Shaping a nanobody to ExbD

How does a binder hold a surface where greasy side chains lie among charged ones, and helix gives way to loop? That is the problem posed by this site on the biopolymer transporter ExbD from Sphingomonadaceae. All structures and outcomes here come from computation rather than experiment.

The target: MAMSTGGGGEDAPLSDINTTPLVDVMLGGQCAVFWNQSRVRSQELLQLAVDKLKTEIDRQGGPNAAGLTLPEAHIRGDVNSPYRCIGGTIFTMQQAGFARVGFISEPAPAGG

The starting nanobody: QVQLQESGGGLVQAGGSLRLSCAASGSISSIKTMGWYRQAPGKEREFVAGIASYGTTFYADSVKGRFTISRDNDTVYLQMNSLKPEDTAVYYCAAGLKPYVFRPRDMDYWGQGTQVTVSS

The predicted pose of the binder on its target:
Amino acid sequence: MAMSTGGGGEDAPLSDINTTPLVDVMLGGQCAVFWNQSRVRSQELLQLAVDKLKTEIDRQGGPNAAGLTLPEAHIRGDVNSPYRCIGGTIFTMQQAGFARVGFISEPAPAGG
Amino acid sequence: QVQLQESGGGLVQAGGSLRLSCAASGSISSIKTMGWYRQAPGKEREFVAGIASYGTTFYADSVKGRFTISRDNDTVYLQMNSLKPEDTAVYYCAAGLKPYVFRPRDMDYWGQGTQVTVSS
Repeated sequence: MAMSTGGGGEDAPLSDINTTPLVDVMLGGQCAVFWNQSRVRSQELLQLAVDKLKTEIDRQGGPNAAGLTLPEAHIRGDVNSPYRCIGGTIFTMQQAGFARVGFISEPAPAGG
Repeated sequence: QVQLQESGGGLVQAGGSLRLSCAASGSISSIKTMGWYRQAPGKEREFVAGIASYGTTFYADSVKGRFTISRDNDTVYLQMNSLKPEDTAVYYCAAGLKPYVFRPRDMDYWGQGTQVTVSS
């Protein structure tokens, strides 16, 4: 019995290896939407989101893989982002198939 | 209230091809996923191929490279090439209301199945 190693029982559990993948979408001025720092239109955003979901599901072993964790989306915009921009972006990510879409406001540069 | 009707099954020699069709009717605007499943005698129903909204596709490893799923409006197709005797099964079409959900137990609507028999 040489199983005194810290496998499965480590103090800093590696269960985070299977952490929920995140997709960040940035909102800029005048409802600009950014994916990987590139400005995109709503149809482009939809296709990028769909492609990201496909890639992540395939990386995890397919749609029937044990322990499959679908990505969540975080939409990051400053405090001045218009609600219509936030809602439209949320809607697009939901249309792509993200089950959890959250908005994360960032402080305006002057007021942090 | 979605109805699914499969067609295109039959007998084919190993190495041959078949094309299955699944016509969906009813309240099809709510469908998020459609897929093909198969069940051989004495085995559990297994996922074969799936297609999500906006055309994203998925395949079981055992059929990848040989089978192609596609969709034209309310009809989903499964092109099966390089068929093997191991592909013999009843093939079922299914539809789901949740995005990217393809586990058999989570599919919401099922067709009656079409027999595919691959002889050696």

Residues are numbered sequentially along each chain, not by an antibody scheme. Every change is made in the binder and compared with the working design, the best so far.

Problem: Binder T56 in CDR2 rests against target K54, and F102 in CDR3 against target P63. Should we worry that T56S/F102P might wreck binding?

Solution: Yes, binding is predicted to worsen greatly. No reliable pose emerges, so contacts cannot explain the loss.

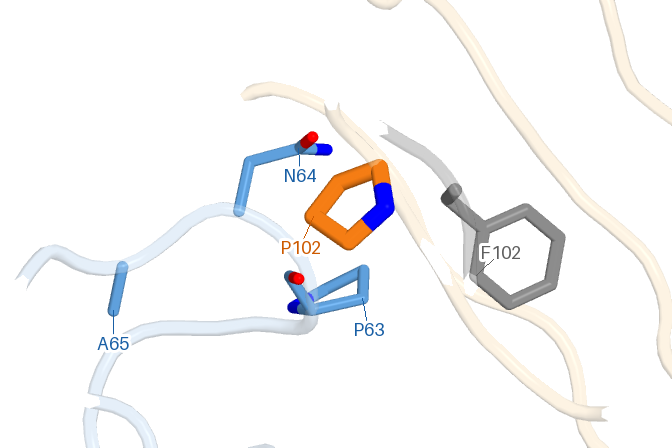
F102P near target P63, N64 and A65, laid onto the earlier pose, with the old side chain gray, the new orange and the target blue. These views use one predicted model apiece and draw its polar contacts as dashes; only those that persist from model to model count as bonds in the text.

Problem: Binder F58 lies against target K54, I57 and P63, and T56 shares that lysine. Does T56W/F58R favour binding or disfavour it?

Solution: It strongly disfavours it, by prediction, and leaves the pose uncertain. Arginine may suit this largely greasy patch beside a lysine poorly, but the tryptophan could also be responsible.

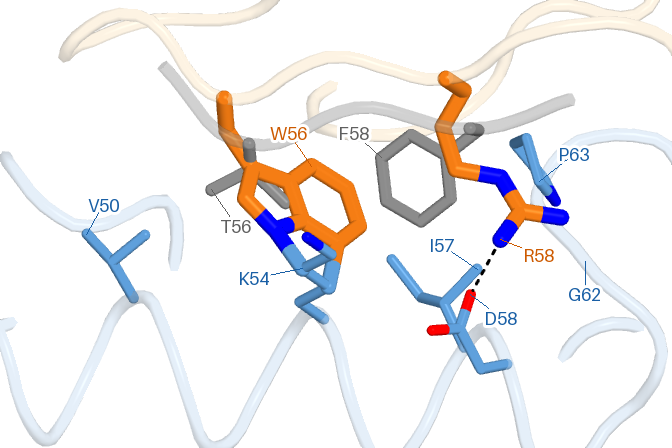
T56W/F58R near target K54, I57 and P63.

Problem: Binder Y100 contacts target L53, I57 and G97 and hydrogen-bonds to the A96 backbone, while F102 covers target P63. True or false: Y100S/F102N would outperform the working design.

Solution: False, it is expected to underperform badly, with no dependable pose. Trading both rings for small polar groups probably sacrifices buried surface.

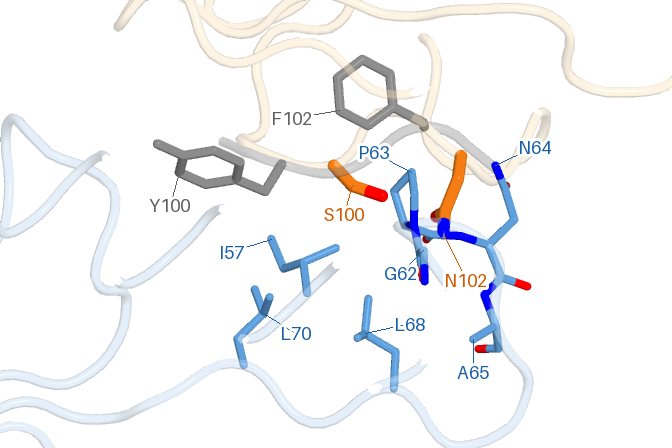
Y100S/F102N, laid onto the earlier pose, near target I57, P63 and L70.

Problem: Binder T57 makes a backbone hydrogen bond to target K54, and F102 meets target P63. Determine whether T57K/F102W retains, exceeds or falls short of the working design's binding.

Solution: Its computed binding falls far short, and its placement is unresolved. Added positive charge near the target lysine or a bulkier ring could be to blame.

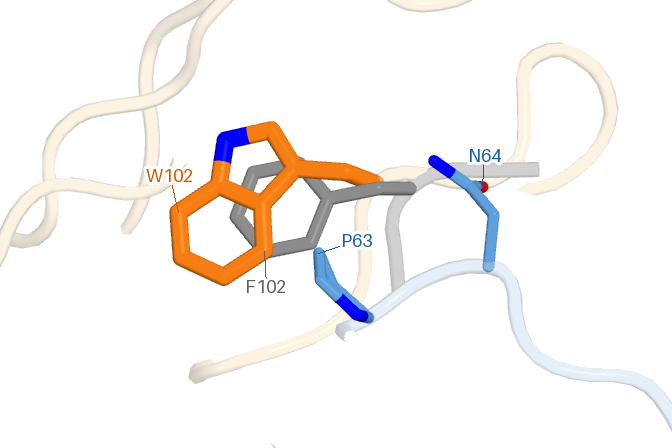
F102W beside target P63 and N64.

Problem: Binder Y54 touches target L46 and Q95, and T56 touches target K54. Is Y54V/T56M a cause for concern?

Solution: Yes, predicted binding drops sharply. Both new side chains reach target V50, and methionine keeps K54, but the L46 and Q95 contacts disappear, as does binder T57's hydrogen bond. New greasy contact apparently cannot repay those losses.

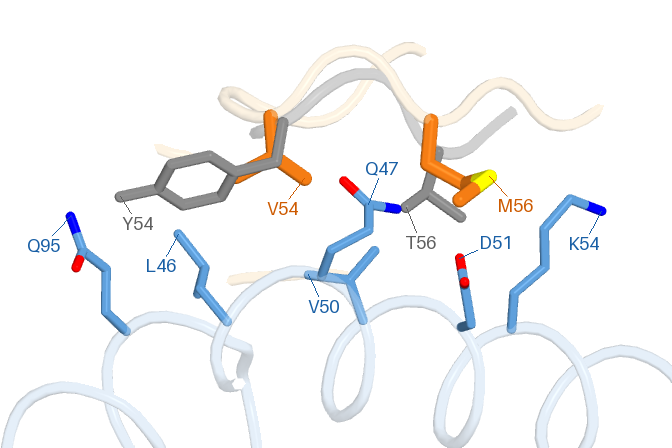
Y54V/T56M near target L46, V50, K54 and Q95.

Problem: Binder P99 sits against target G97, and F102 against target P63. Does P99Y/F102Q help or hinder binding?

Solution: It is predicted to hinder it. Tyrosine reaches target L46, Q95 and A96, bonding backbone to backbone with Q95, and glutamine keeps P63. But the pose shifts, and binder T56 and T57 lose target K54, which may outweigh the gains.

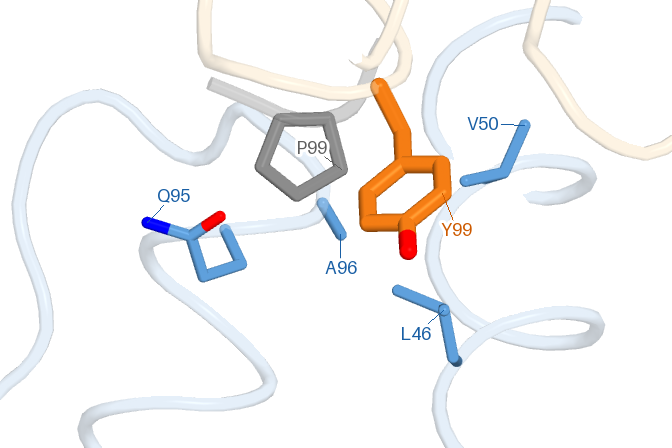
P99Y near target L46, Q95 and A96, with the old binder laid onto the new pose.

Problem: Return to binder Y54, on target L46 and Q95, and T56, on target K54. True or false: Y54H/T56V would beat the working design.

Solution: True, in the model, and it becomes the working design. Histidine contacts target L46 and V50, while valine keeps K54. A smaller ring may fit the helix better, and valine offers threonine's shape with more carbon for the lysine's stem, though their contributions cannot be separated.

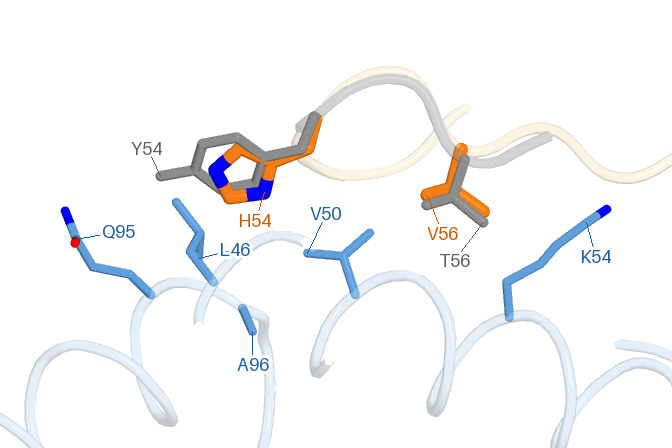
Y54H/T56V near target L46, V50 and K54.

Problem: Binder R103 leans on target N64 and makes a backbone hydrogen bond to it. Does R103E retain, exceed or fall short of the working design's binding?

Solution: It roughly retains it, by prediction, and is not adopted. Glutamate only grazes N64, suggesting that neither the bond nor the positive charge is essential.

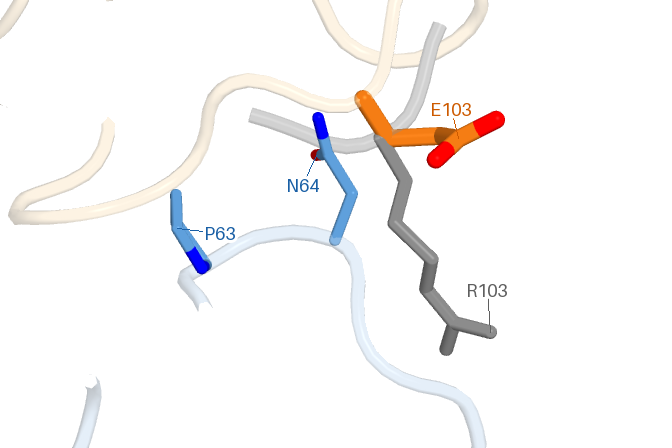
R103E beside target P63 and N64.

Problem: Binder Y100 spans target L53, I57 and G97 and bonds to the A96 backbone. Should Y100S alone worry us?

Solution: Yes, binding is expected to suffer severely. Serine merely brushes those greasy neighbours and loses the bond, while binder H54 loses target V50. This lone change suggests that a hydroxyl is little use without the ring that fills the space and positions it.

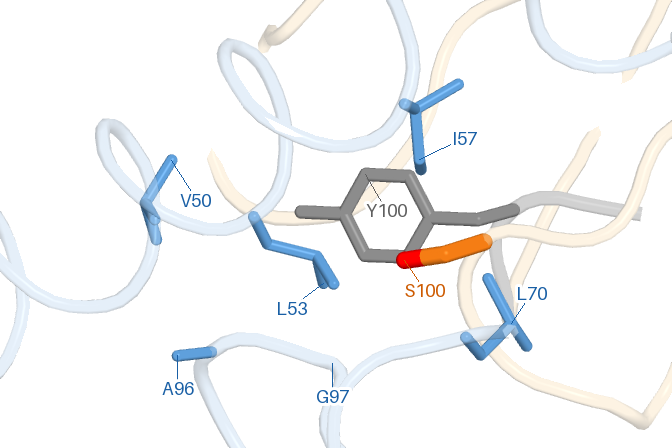
Y100S among target L53, I57, A96 and G97.

Problem: Binder R103 touches and bonds to target N64, which binder P104 only skims. Does R103N/P104S favour binding or disfavour it?

Solution: The prediction strongly disfavours it. Asparagine keeps the backbone bond and serine still skims N64, but binder Y100 loses target G97. Since position 103 tolerates glutamate, removing proline may loosen the loop, though that is unproven.

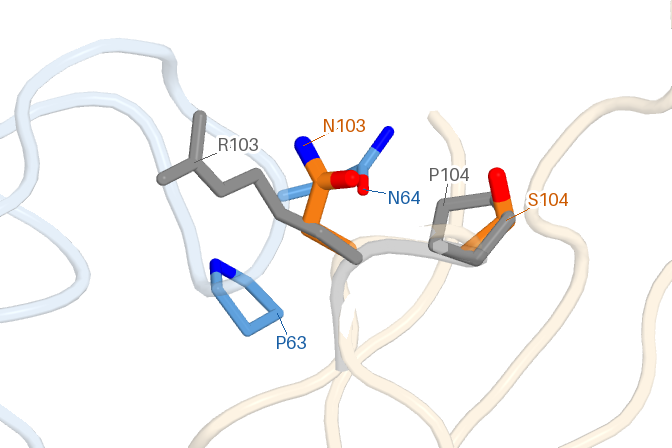
R103N/P104S beside target P63 and N64.

Problem: Binder T57 holds target K54 through a backbone hydrogen bond. True or false: T57Q would outperform the working design.

Solution: False, the two are predicted to tie, so threonine stays. The bond survives, as it plausibly should when the main chain makes it.

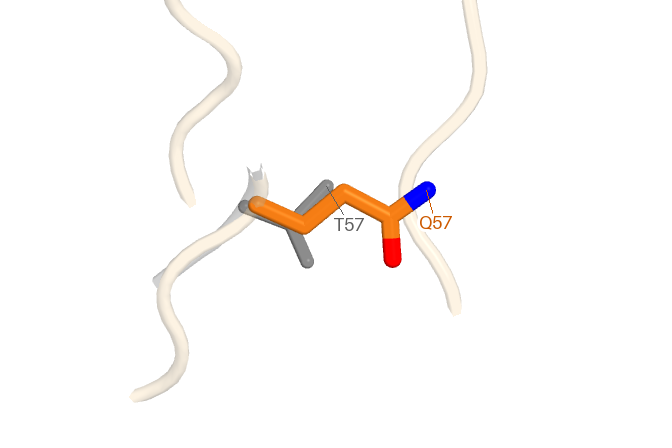
T57Q, with no target residue near enough to draw.

Problem: Binder S53 in CDR2 has no steady contact with the target. Determine whether S53I matches, exceeds or trails the working design.

Solution: It exceeds it in computed binding and is carried forward. Isoleucine lightly touches target Q95, A96 and G97, and binder H54 gains target A96. The branched side chain may help settle its neighbour against the helix.

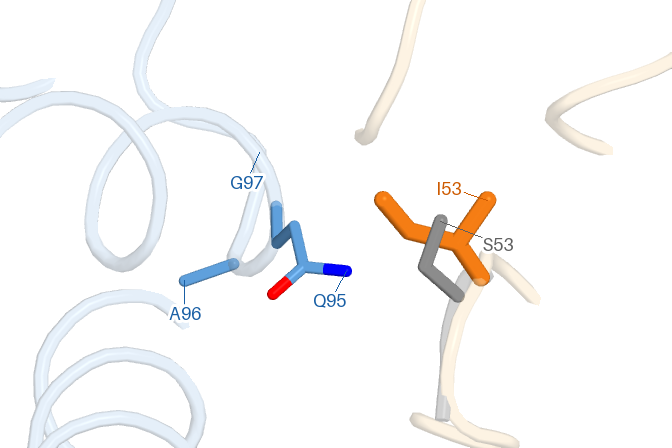
S53I near target Q95, A96 and G97.

Problem: Binder F102 covers target P63, and P104 skims target N64. Might F102Y/P104V spoil binding?

Solution: No, predicted binding stays about level, and the working design stands. Tyrosine contacts P63 and N64 and bonds backbone to backbone with P63, while valine loses touch. Binder R103 gains target A65 and A66. More contacts need not mean improvement, and the proline evidently can be replaced.

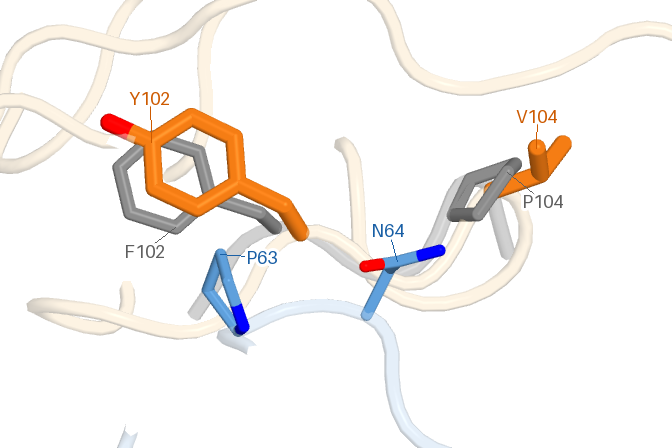
F102Y/P104V beside target P63 and N64.

Problem: Binder I53 brushes target Q95, A96 and G97, while F58 lies across target K54, I57 and P63. Does I53E/F58N strengthen or weaken binding?

Solution: It greatly weakens predicted binding, and no trustworthy pose remains. Both changes swap greasy side chains for polar ones, so either could be costly.

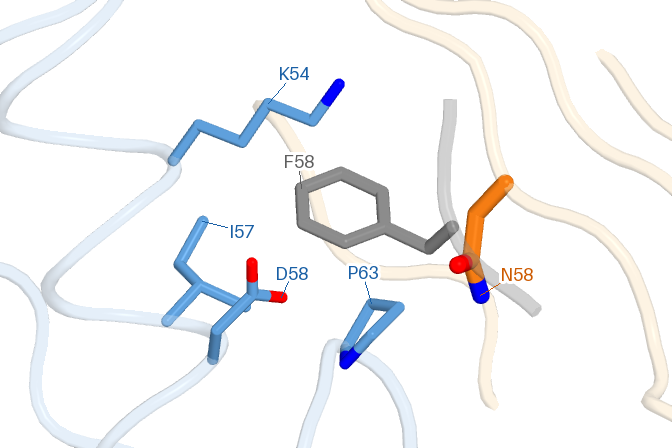
F58N near target K54, I57, D58 and P63.

Problem: Binder P99 meets target G97, and P104 grazes target N64. True or false: P99E/P104Q would outperform the working design.

Solution: False, it is modelled as far weaker, despite new bonds from binder F102 and R103 to the target loop's backbone. Glutamate gives up G97 and only brushes target L70, and glutamine makes no lasting contact. Charge near a leucine, or a slacker CDR3, may be the cost.

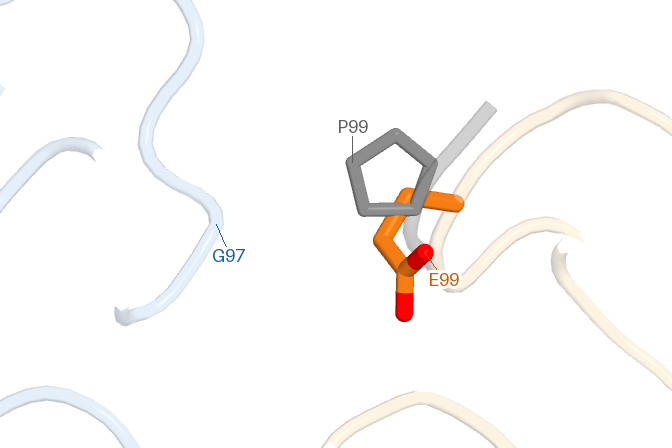
P99E beside target G97.

Problem: Binder G55 has no steady target contact, and F102 rests on target P63. Does G55D/F102M retain, exceed or fall short of the working design's binding?

Solution: It is predicted to exceed it and is kept. Methionine holds P63 and adds a backbone-to-backbone bond with it, while binder R103 bonds to the backbones of target A65 and A66. A flexible greasy chain may let the loops nestle together. Yet similar contacts accompany the earlier tie, so aspartate may contribute even without touching the target.

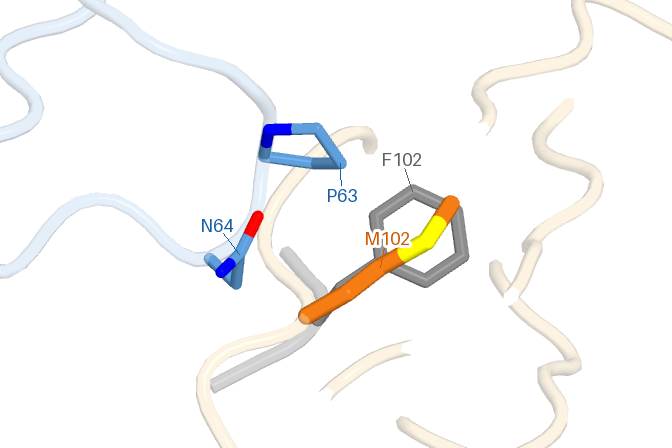
F102M beside target P63 and N64.

The best design overall carries S53I/Y54H/G55D/T56V/F102M. It is predicted to bind far better than the start, with a confidently modelled interface.

Its sequence: QVQLQESGGGLVQAGGSLRLSCAASGSISSIKTMGWYRQAPGKEREFVAGIAIHDVTFYADSVKGRFTISRDNDTVYLQMNSLKPEDTAVYYCAAGLKPYVMRPRDMDYWGQGTQVTVSS

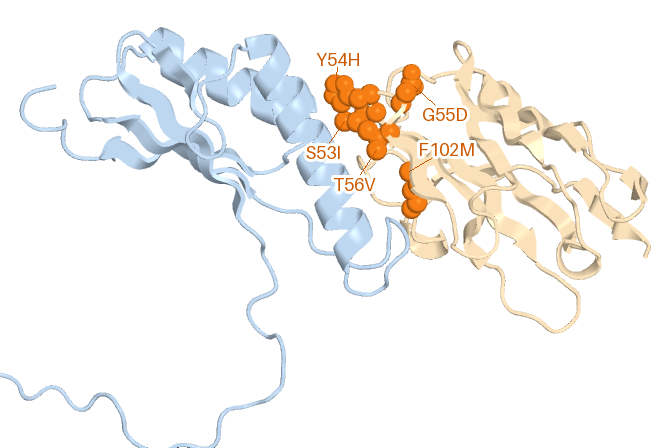
The final complex, with the target pale blue, the binder pale orange and the changed side chains as orange spheres.

What, then, does this target want? The predictions most clearly favour tyrosine at binder position 100, filling the space by target L53 and I57 and bonding to the A96 backbone. In CDR2 they favour isoleucine at 53 and, as a pair, histidine at 54 against target L46, V50 and A96 with valine at 56 against target K54. Position 57 supplies a backbone bond to that lysine and accepts threonine or glutamine.

Target P63 is best served by nonpolar neighbours: binder F58, framework F47 and methionine or a phenylalanine-sized ring at 102. Binder R103 reaches the target loop's backbone, though its charge seems optional. The predictions warn against shrinking binder Y100 to serine and, less firmly because the changes come in pairs, against polar replacements for F58, replacing P99, or gaining contacts at the expense of the hold on target K54.